Researcher: The target is methylated diphthine methylhydrolase from Macrostomum lignano.

Target sequence: MIVEHPTVPYLFLSGSYDESVRVWDTRALGRPVHSLSVGGGVWRLKWSACCQRLLCAAMYNGFKVLAFSSATGLQLLEEFNSPHSSIAYGADWVGSFSESDRQLVATCSFYDHLLCLWSHSF

Starting minibinder sequence: GREAVLRVEPEVYDDDGEPEIVEFEFVIPPEAYDRLARTISRTEPVEVRLPSRSPEAPEEDLRRLIRRLLEAAA

Predicted structure:
């Protein structure tokens, strides 16, 4: 799957069944600029509204929150696996901001009929 | 205030055990959003178990569950 970088027009990201999230530069497509293994096939990638976090559904390895910067590359910041007991597939940020620097996240998994609401602290 | 939209595609099962993905949207009021964001966390999430044998109105059941959650948070 592919998503655009929300603020840098020559960057885009890919998520792969090979379990990697990659950052690409359209000006030099020979190799990815950054790569990070998330430990499961990448089913969903969602940028936060502030463009500072990337939410990832990694199928058999739960959900991840990543950050990207040119200085540090892709970084794993947080994982949310339990209470989900099956395939991580549905994920999205709920709303833009709150006064507490916390943002609600909604996640869904197959076969366990589970929807979770939780929060990420920025 | 800002409105937040909960957008999810939960899996529900009908009485025959066949899976179905439904698209669901729910608008969260700003007061409820801020209370939820202060109260729930990665280590204390809210879990919503969707009914496996309620095929007539899976979206209505989910709306009812979410509405109850939001009322408790207000």
């Amino acid at each position: 799957m592919i998503v655009e970088h929300p603020t840098v027009p020559y960057l885009f990201l890919s998520g792969s069944y090979d379990e990697s999230v990659r950052v690409w530069d359209t000006r030099a497509l020979g190799r990815p600029v950054h790569s990070l293994s998330v430990g499961g096939g990448v089913w969903r990638l969602k940028w936060s509204a502030c463009c500072q976090r990337l939410l990832c559904a990694a199928m058999y390895n739960g959900f991840k929150v990543l950050a990207f910067s040119s200085a540090t590359g892709l970084q794993l910041l947080e994982e949310f696996n339990s209470p989900h007991s099956s395939i991580a597939y549905g994920a999205d940020w709920v709303g833009s901001f709150s006064e507490s620097d916390r943002q609600l996240v909604a996640t869904c998994s197959f076969y366990d009929h589970l929807l979770c609401l939780w929060s990420h602290s920025f | 205030g800002r409105e937040a939209v909960l957008r999810v595609e939960p899996e529900v099962y009908d009485d025959d055990g066949e899976p179905e993905i439904v698209e669901f949207e729910f608008v969260i009021p700003p007061e409820a959003y801020d209370r939820l964001a202060r109260t729930i966390s990665r280590t204390e999430p809210v879990e919503v178990r969707l009914p496996s044998r309620s095929p007539e109105a899976p979206e209505e059941d989910l709306r009812r569950l979410i509405r109850r959650l939001l009322e408790a948070a207000a």

Modeller: Every structure and every verdict on binding here is computed rather than measured.

Researcher: The first variant has leucine in place of the binder's Val5, a first-strand residue that only grazes the target's Val94 and Gly95. What is the net effect on predicted binding?

Modeller: Essentially none. Leucine grazes the same residues, so its extra carbon seems to find nothing to fill. The starting design remains the template, the best so far, on which the next variant is built.

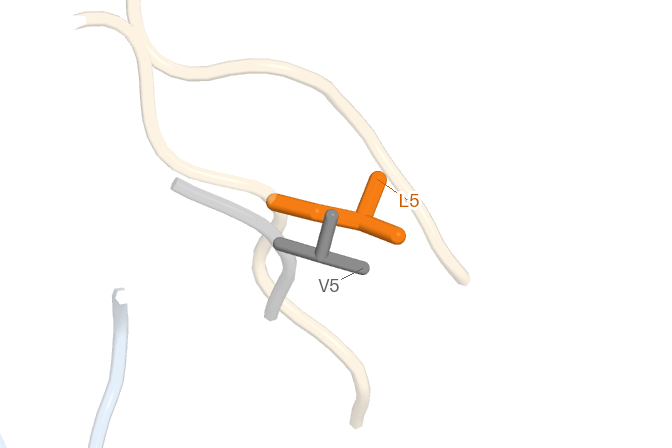
Leucine in place of Val5, with no target residue near enough to draw; close-ups show old side chains in gray, new ones in orange and target residues in blue. The close-ups each come from a single predicted structure, whose polar contacts are dashed; the description keeps to bonds found in a majority of the models.

Researcher: Is the binder predicted to bind better with glutamate in place of Asp34 and valine in place of Ile40? Asp34, in the first helix, lies near the target's Glu99. Ile40, in a loop, rests against the target's Leu104, Leu117 and Trp118 and makes a backbone hydrogen bond to Ser119.

Modeller: Yes, better, and both substitutions enter the template. Glu34 has no lasting target contact, while Val40 keeps only Trp118 and Ser119. Relief of the repulsion between Asp34 and Glu99 may help, but the effects of the two changes cannot be separated.

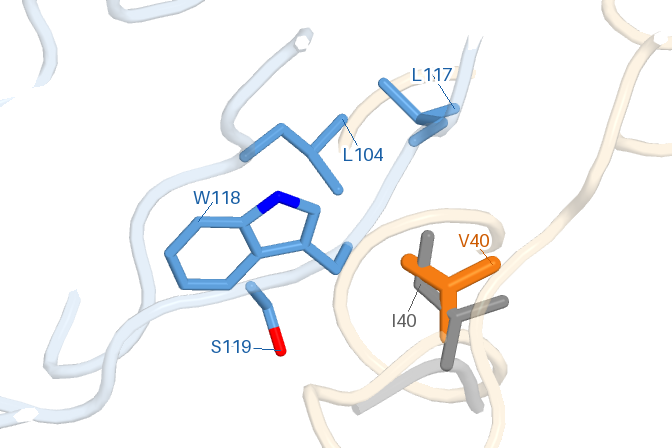
Valine in place of Ile40, with the target's Leu104, Leu117, Trp118 and Ser119.

Researcher: What would you expect from isoleucine in place of Pro10, a loop residue that brushes the target's Tyr89 and Cys108?

Modeller: Expect much weaker binding. Isoleucine brushes only Tyr89. The binder's Glu11 loses its hydrogen bond to the backbone of the target's Tyr111, and the binder's Ile21 comes off Tyr89. Proline's ring restricts the backbone, so it probably holds this loop in shape for its neighbours.

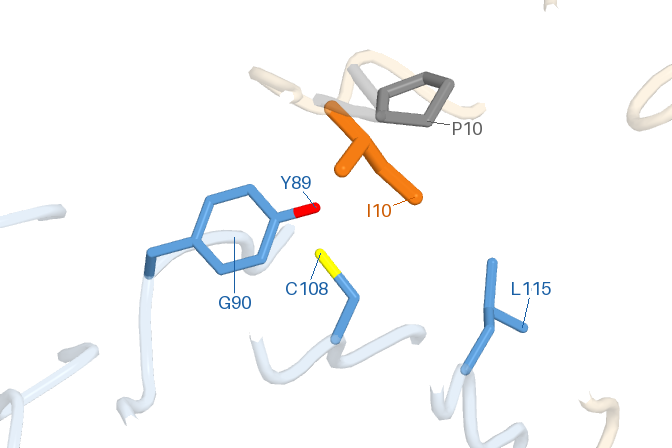
Isoleucine in place of Pro10 near the target's Tyr89, Cys108 and Leu115, with the old binder laid onto the new pose.

Researcher: Consider histidine in place of Arg38, a first-helix residue in faint contact with the target's Arg102. Does it raise, lower or preserve predicted binding?

Modeller: It lowers it. Histidine settles against Arg102, but the binder's Ala37 loses its backbone hydrogen bond to that residue. The new contact may come at the cost of the helix's alignment, so Arg38 stays.

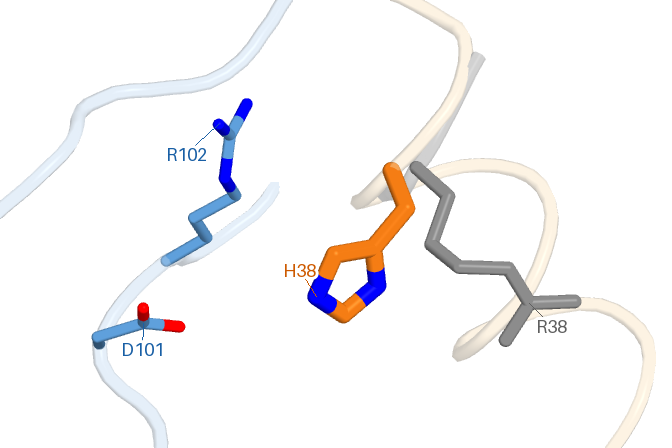
Histidine in place of Arg38, with the target's Asp101 and Arg102.

Researcher: Now lysine in place of Glu9 and methionine in place of Leu50, both in loops. Glu9 forms a salt bridge with the target's Arg44 and a backbone hydrogen bond to Tyr89, and Leu50 pairs its backbone with the target's His113. Does this variant lose predicted affinity?

Modeller: Yes, a great deal. Met50 keeps the pairing and leans on His113, but Lys9 holds no stable contact. Putting a positive charge where an acid faced Arg44 is the likely cause, though the two substitutions come together.

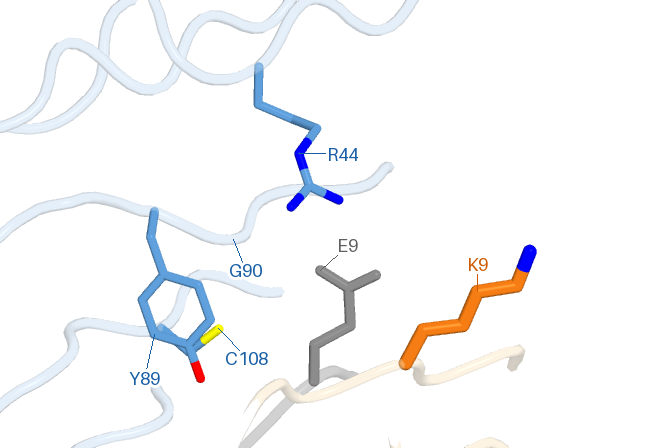
Lysine in place of Glu9, with the target's Arg44, Tyr89, Gly90 and Cys108.

Researcher: Tyr13, in the binder's second strand, lies against the target's His113. What is the net effect on modelled binding of proline in place of Tyr13?

Modeller: A net gain, and Pro13 joins Glu34 and Val40 in the template. Proline hardly reaches His113, and the binder's Leu50 loses its backbone pairing there, but the binder's Pro19 now meets the target's Tyr111. Proline may set these strands in a better-fitting shape, since its own contacts do not explain the gain.

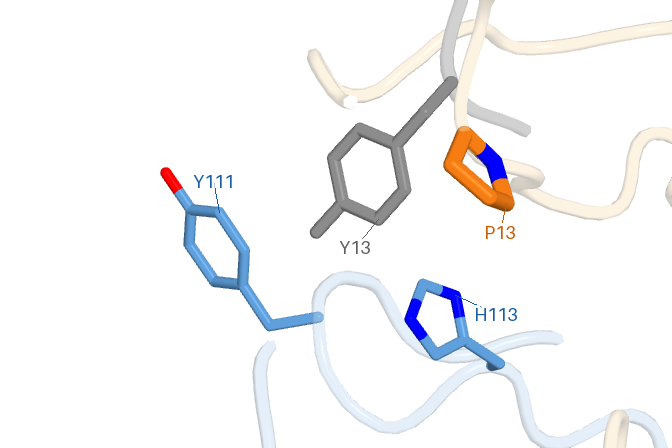
Proline in place of Tyr13, with the target's Tyr111 and His113.

Researcher: Is predicted binding better with threonine in place of Val8 and leucine in place of Val12? Val8, in the first strand, sits against the target's Leu115, and Val12, in the second, skims His113.

Modeller: No, far worse. Leu12 reaches the target's Phe110, but Thr8 lets go of Leu115, and the binder's Glu9 and Glu11 lose their backbone hydrogen bonds to the target's Tyr89. A hydroxyl probably suits the greasy Leu115 poorly, although this pair alone cannot show that.

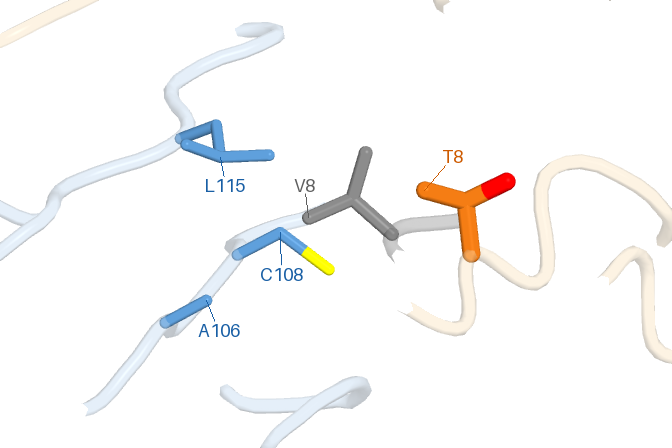
Threonine in place of Val8, with the target's Ala106, Cys108 and Leu115.

Researcher: What would you expect from serine in place of Arg7 and glycine in place of Arg42? Arg7, in the first strand, just reaches the target's Asp92. Arg42, in a loop, lies along the target's Glu78 and Phe80 and forms a salt bridge with Glu78.

Modeller: Expect far weaker binding. Ser7 still skims Asp92, but Gly42 has no side chain to pair with Glu78 or cover Phe80. That loss looks the likelier cause, though Ser7 may contribute.

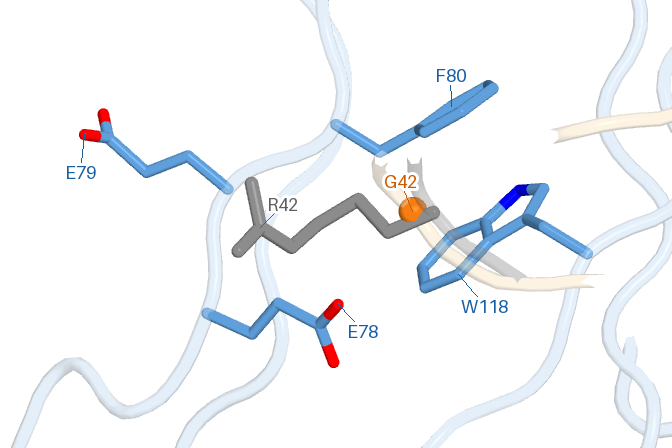
Glycine in place of Arg42, with the target's Glu78, Glu79, Phe80 and Trp118.

Researcher: Consider isoleucine in place of Pro10 together with glycine in place of Arg42. In this template Pro10 brushes the target's Tyr89, Cys108 and Leu115, while Arg42 holds Glu78 and Phe80. Does predicted binding rise, fall or hold?

Modeller: It falls sharply. Ile10 makes no consistent contact, the salt bridge to Glu78 is gone, and the binder's Glu9 and Glu11 lose hydrogen bonds. Isoleucine was costly alone in an earlier template, so this says little about glycine's share.

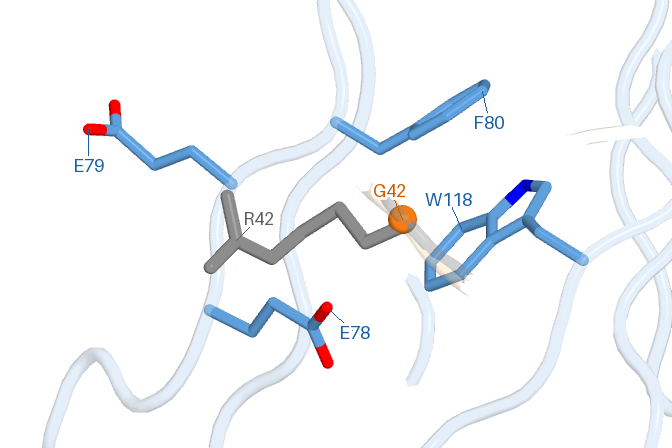
Glycine in place of Arg42 in this double variant, beside the target's Glu78, Phe80 and Trp118.

Researcher: Take threonine in place of Val8 with glutamine in place of Glu47. Val8 rests on the target's Leu115, and Glu47, in the fourth strand, on Pro83 and Leu114. Is predicted affinity lost?

Modeller: Yes, heavily. Thr8 only grazes the target's Cys108 and Leu115, Gln47 keeps just Pro83, and the binder's Glu11 loses its hold on the target's Phe110, Tyr111 and His113. Suspicion falls on Thr8, now shared by two poor variants.

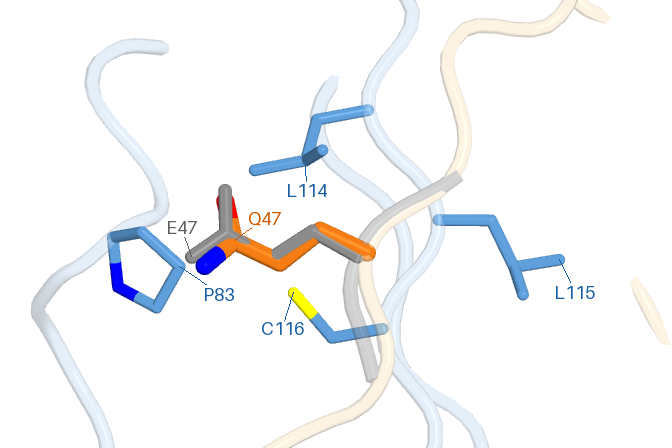
Glutamine in place of Glu47, with the target's Pro83, Leu114, Leu115 and Cys116.

Researcher: What is the net predicted effect of serine in place of Arg7 plus isoleucine in place of Pro10? The arginine lightly touches the target's Asp92, and the proline Tyr89, Cys108 and Leu115.

Modeller: A large net loss. Ser7 drifts from Asp92, Ile10 skims only Leu115, and the binder's Glu9 and Glu11 again lose hydrogen bonds. This fits proline shaping the loop, and leaves serine's own effect unknown.

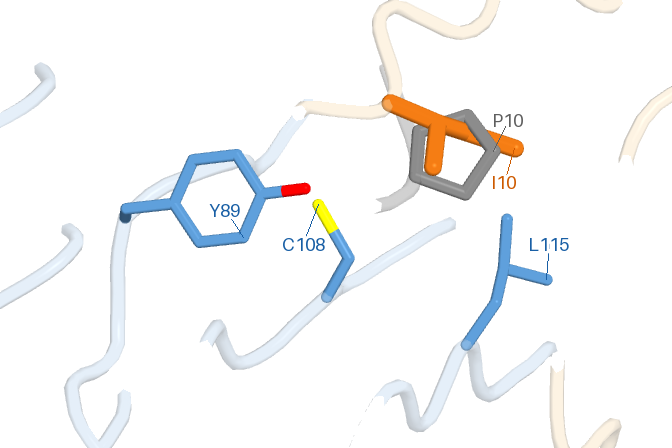
Isoleucine in place of Pro10, with the target's Tyr89, Cys108 and Leu115.

Researcher: Does the binder do better in the predictions with threonine in place of Val5, which grazes the target's Val94 and Gly95?

Modeller: No, much worse. Threonine grazes the same residues and Trp93, while the binder's Glu11 loses contacts with the target's Phe110, Tyr111 and His113. The local contacts do not explain so large a drop. Since leucine was tolerated, the position may need a nonpolar side chain to keep the strand seated.

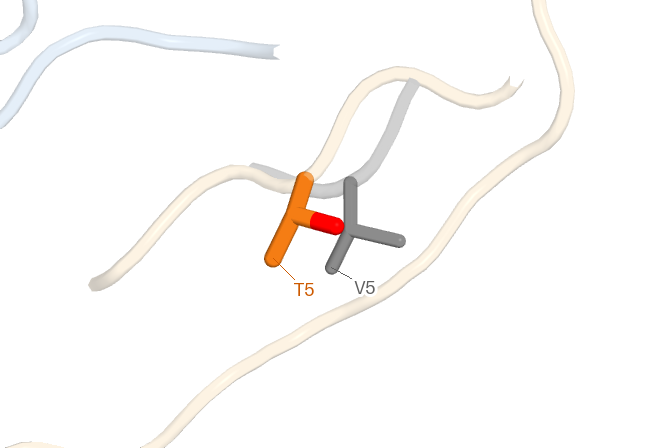
Threonine in place of Val5, with no target residue near enough to draw.

Researcher: What would you expect from isoleucine in place of Pro19 and tyrosine in place of Val46? Pro19, in the third strand, lies on the target's Phe110 and Tyr111. Val46, in the fourth, pairs its backbone with the target's Leu117.

Modeller: Expect a steep drop in binding. Tyr46 keeps the pairing, but Ile19 holds only Phe110, and the binder's Glu11 loses its backbone hydrogen bond to the target's His113. Either the missing proline or the bulky tyrosine could be responsible.

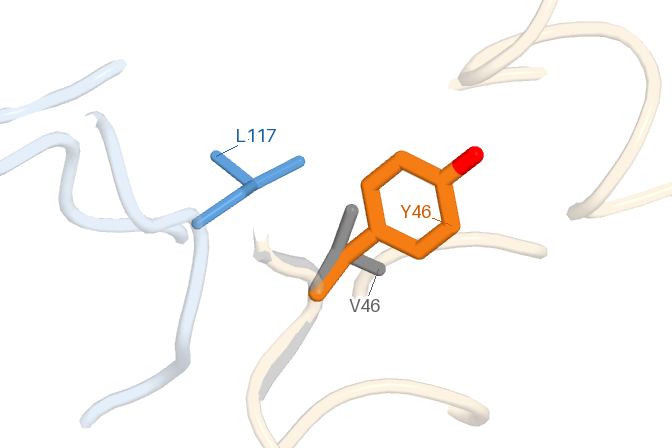
Tyrosine in place of Val46, with the target's Leu117.

Researcher: Consider glutamine in place of Glu47 alone, where the glutamate touches the target's Pro83 and Leu114. Does it raise, lower or preserve modelled binding?

Modeller: It roughly preserves it, and the template keeps Glu47. Glutamine stays on Pro83 and gives up Leu114, so neither that contact nor the charge seems essential. This points to Thr8 as the trouble in their earlier combination.

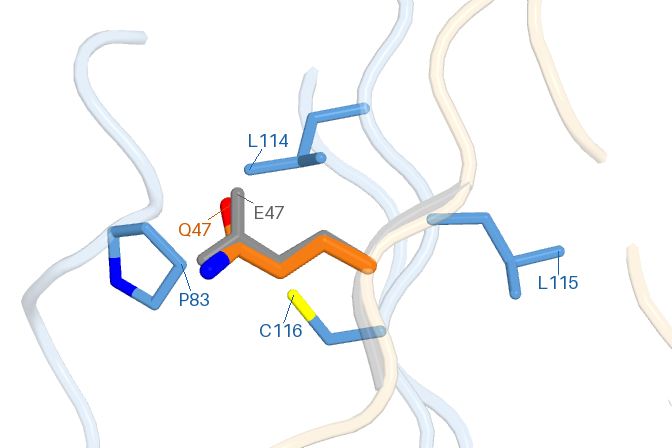
Glutamine alone in place of Glu47, beside the target's Pro83 and Leu114.

Researcher: Next come leucine in place of Pro45 and valine in place of Ile66. Pro45, in a loop, nestles against the target's Phe80 and Pro83, and Ile66, in the second helix, just reaches Leu115. Does the variant lose predicted affinity?

Modeller: Yes, by a wide margin. Leu45 keeps both partners and adds the target's Cys116, while Val66 falls short of Leu115. Elsewhere, the binder's Glu11 and Pro19 lose their contacts with the target's Tyr111. A looser loop or a less well-filled binder core might shift the fit, but neither substitution is isolated.

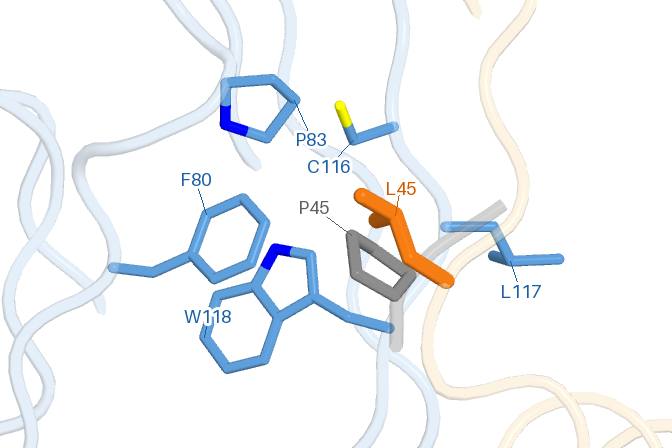
Leucine in place of Pro45, with the target's Phe80, Pro83, Cys116, Leu117 and Trp118.

Researcher: What is the net effect on computed binding of threonine in place of Val8 by itself, at the contact with the target's Leu115?

Modeller: A large net loss. Threonine makes no lasting contact, the binder shifts its pose, and its Glu11 loses the target's Tyr89, Phe110 and Tyr111. Threonine is nearly valine's shape, so polarity is the probable culprit. This substitution could by itself account for both earlier results that included it.

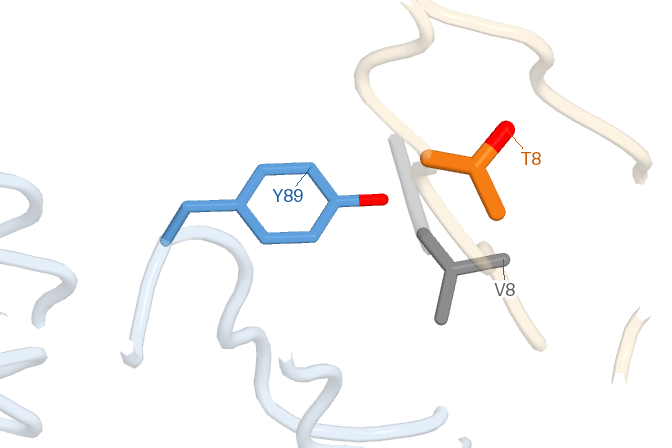
Threonine in place of Val8 near the target's Tyr89, with the old binder laid onto the new pose.

Researcher: Is binding predicted to improve with threonine in place of Tyr33 and lysine in place of Glu34, both in the first helix? Tyr33 presses on the target's Val94 and Leu104 and hydrogen bonds to their backbones. Glu34 has no regular partner.

Modeller: No, it is far worse. Thr33 keeps only a contact with Leu104, and Lys34 finds no partner either. Threonine is probably too short to stand in for tyrosine's ring and hydroxyl, though the charge reversal next door may also matter.

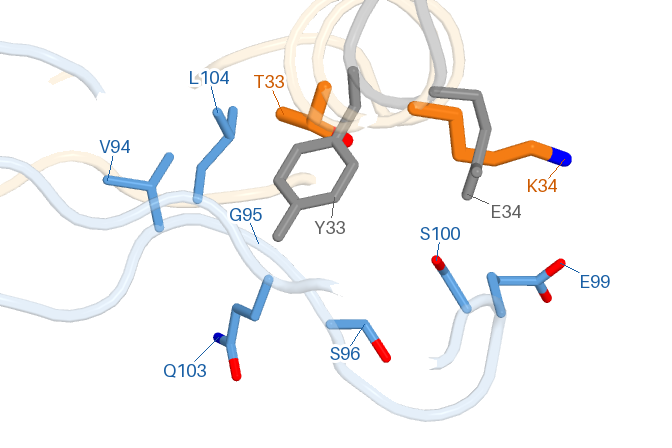
Threonine in place of Tyr33 and lysine in place of Glu34, with target residues including Val94, Glu99 and Leu104.

Researcher: What would you expect from valine in place of Ile21, a third-strand residue lying against the target's Tyr89 and Phe110?

Modeller: Expect weaker binding. Valine still touches both rings, but with one carbon fewer it probably fills the space less snugly. The template keeps Ile21.

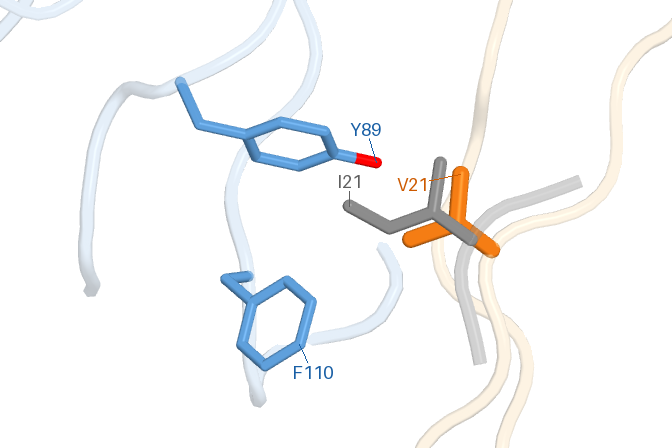
Valine in place of Ile21, with the target's Tyr89 and Phe110.

Researcher: Which design comes out best overall?

Modeller: The template carrying Pro13, Glu34 and Val40. It is predicted to bind far better than the starting design, and its modelled interface is a confident one.

Final sequence: GREAVLRVEPEVPDDDGEPEIVEFEFVIPPEAYERLARTVSRTEPVEVRLPSRSPEAPEEDLRRLIRRLLEAAA

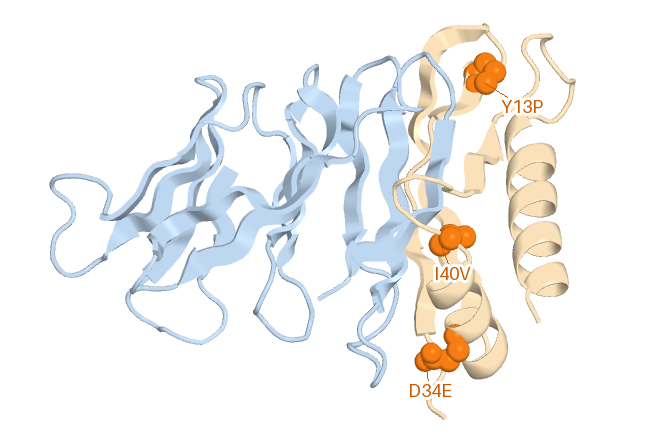
The whole final complex, with the target in pale blue, the binder in pale orange and the side chains that differ from the start as orange spheres.

Researcher: What does this target want from a binder?

Modeller: The predictions favor a binder strand that pairs with the target's backbone, through Val46 to Leu117 and Val48 to Leu115, with nonpolar side chains nearby. Val8 suits the target's Leu115, Ile21 its Tyr89 and Phe110, and Pro19 its Phe110 and Tyr111. From the binder's helix, Tyr33 offers a ring and a hydroxyl to the target's Val94 and Leu104.

They also appear to favor complementary charges, with the binder's Glu9 facing Arg44 and its Arg42 facing Glu78, although neither was changed alone. The binder's prolines at 10 and 13 probably help by shaping the chain around Glu11, whose contacts with the target's Tyr89, Phe110, Tyr111 and His113 erode in most of the poorest variants.

On the binder, they argue against threonine at 5 or 8, isoleucine at 10, valine at 21 and histidine at 38, while tolerating leucine at 5 and glutamine at 47. An added contact counts for little in these predictions if the hydrogen bonds elsewhere slip.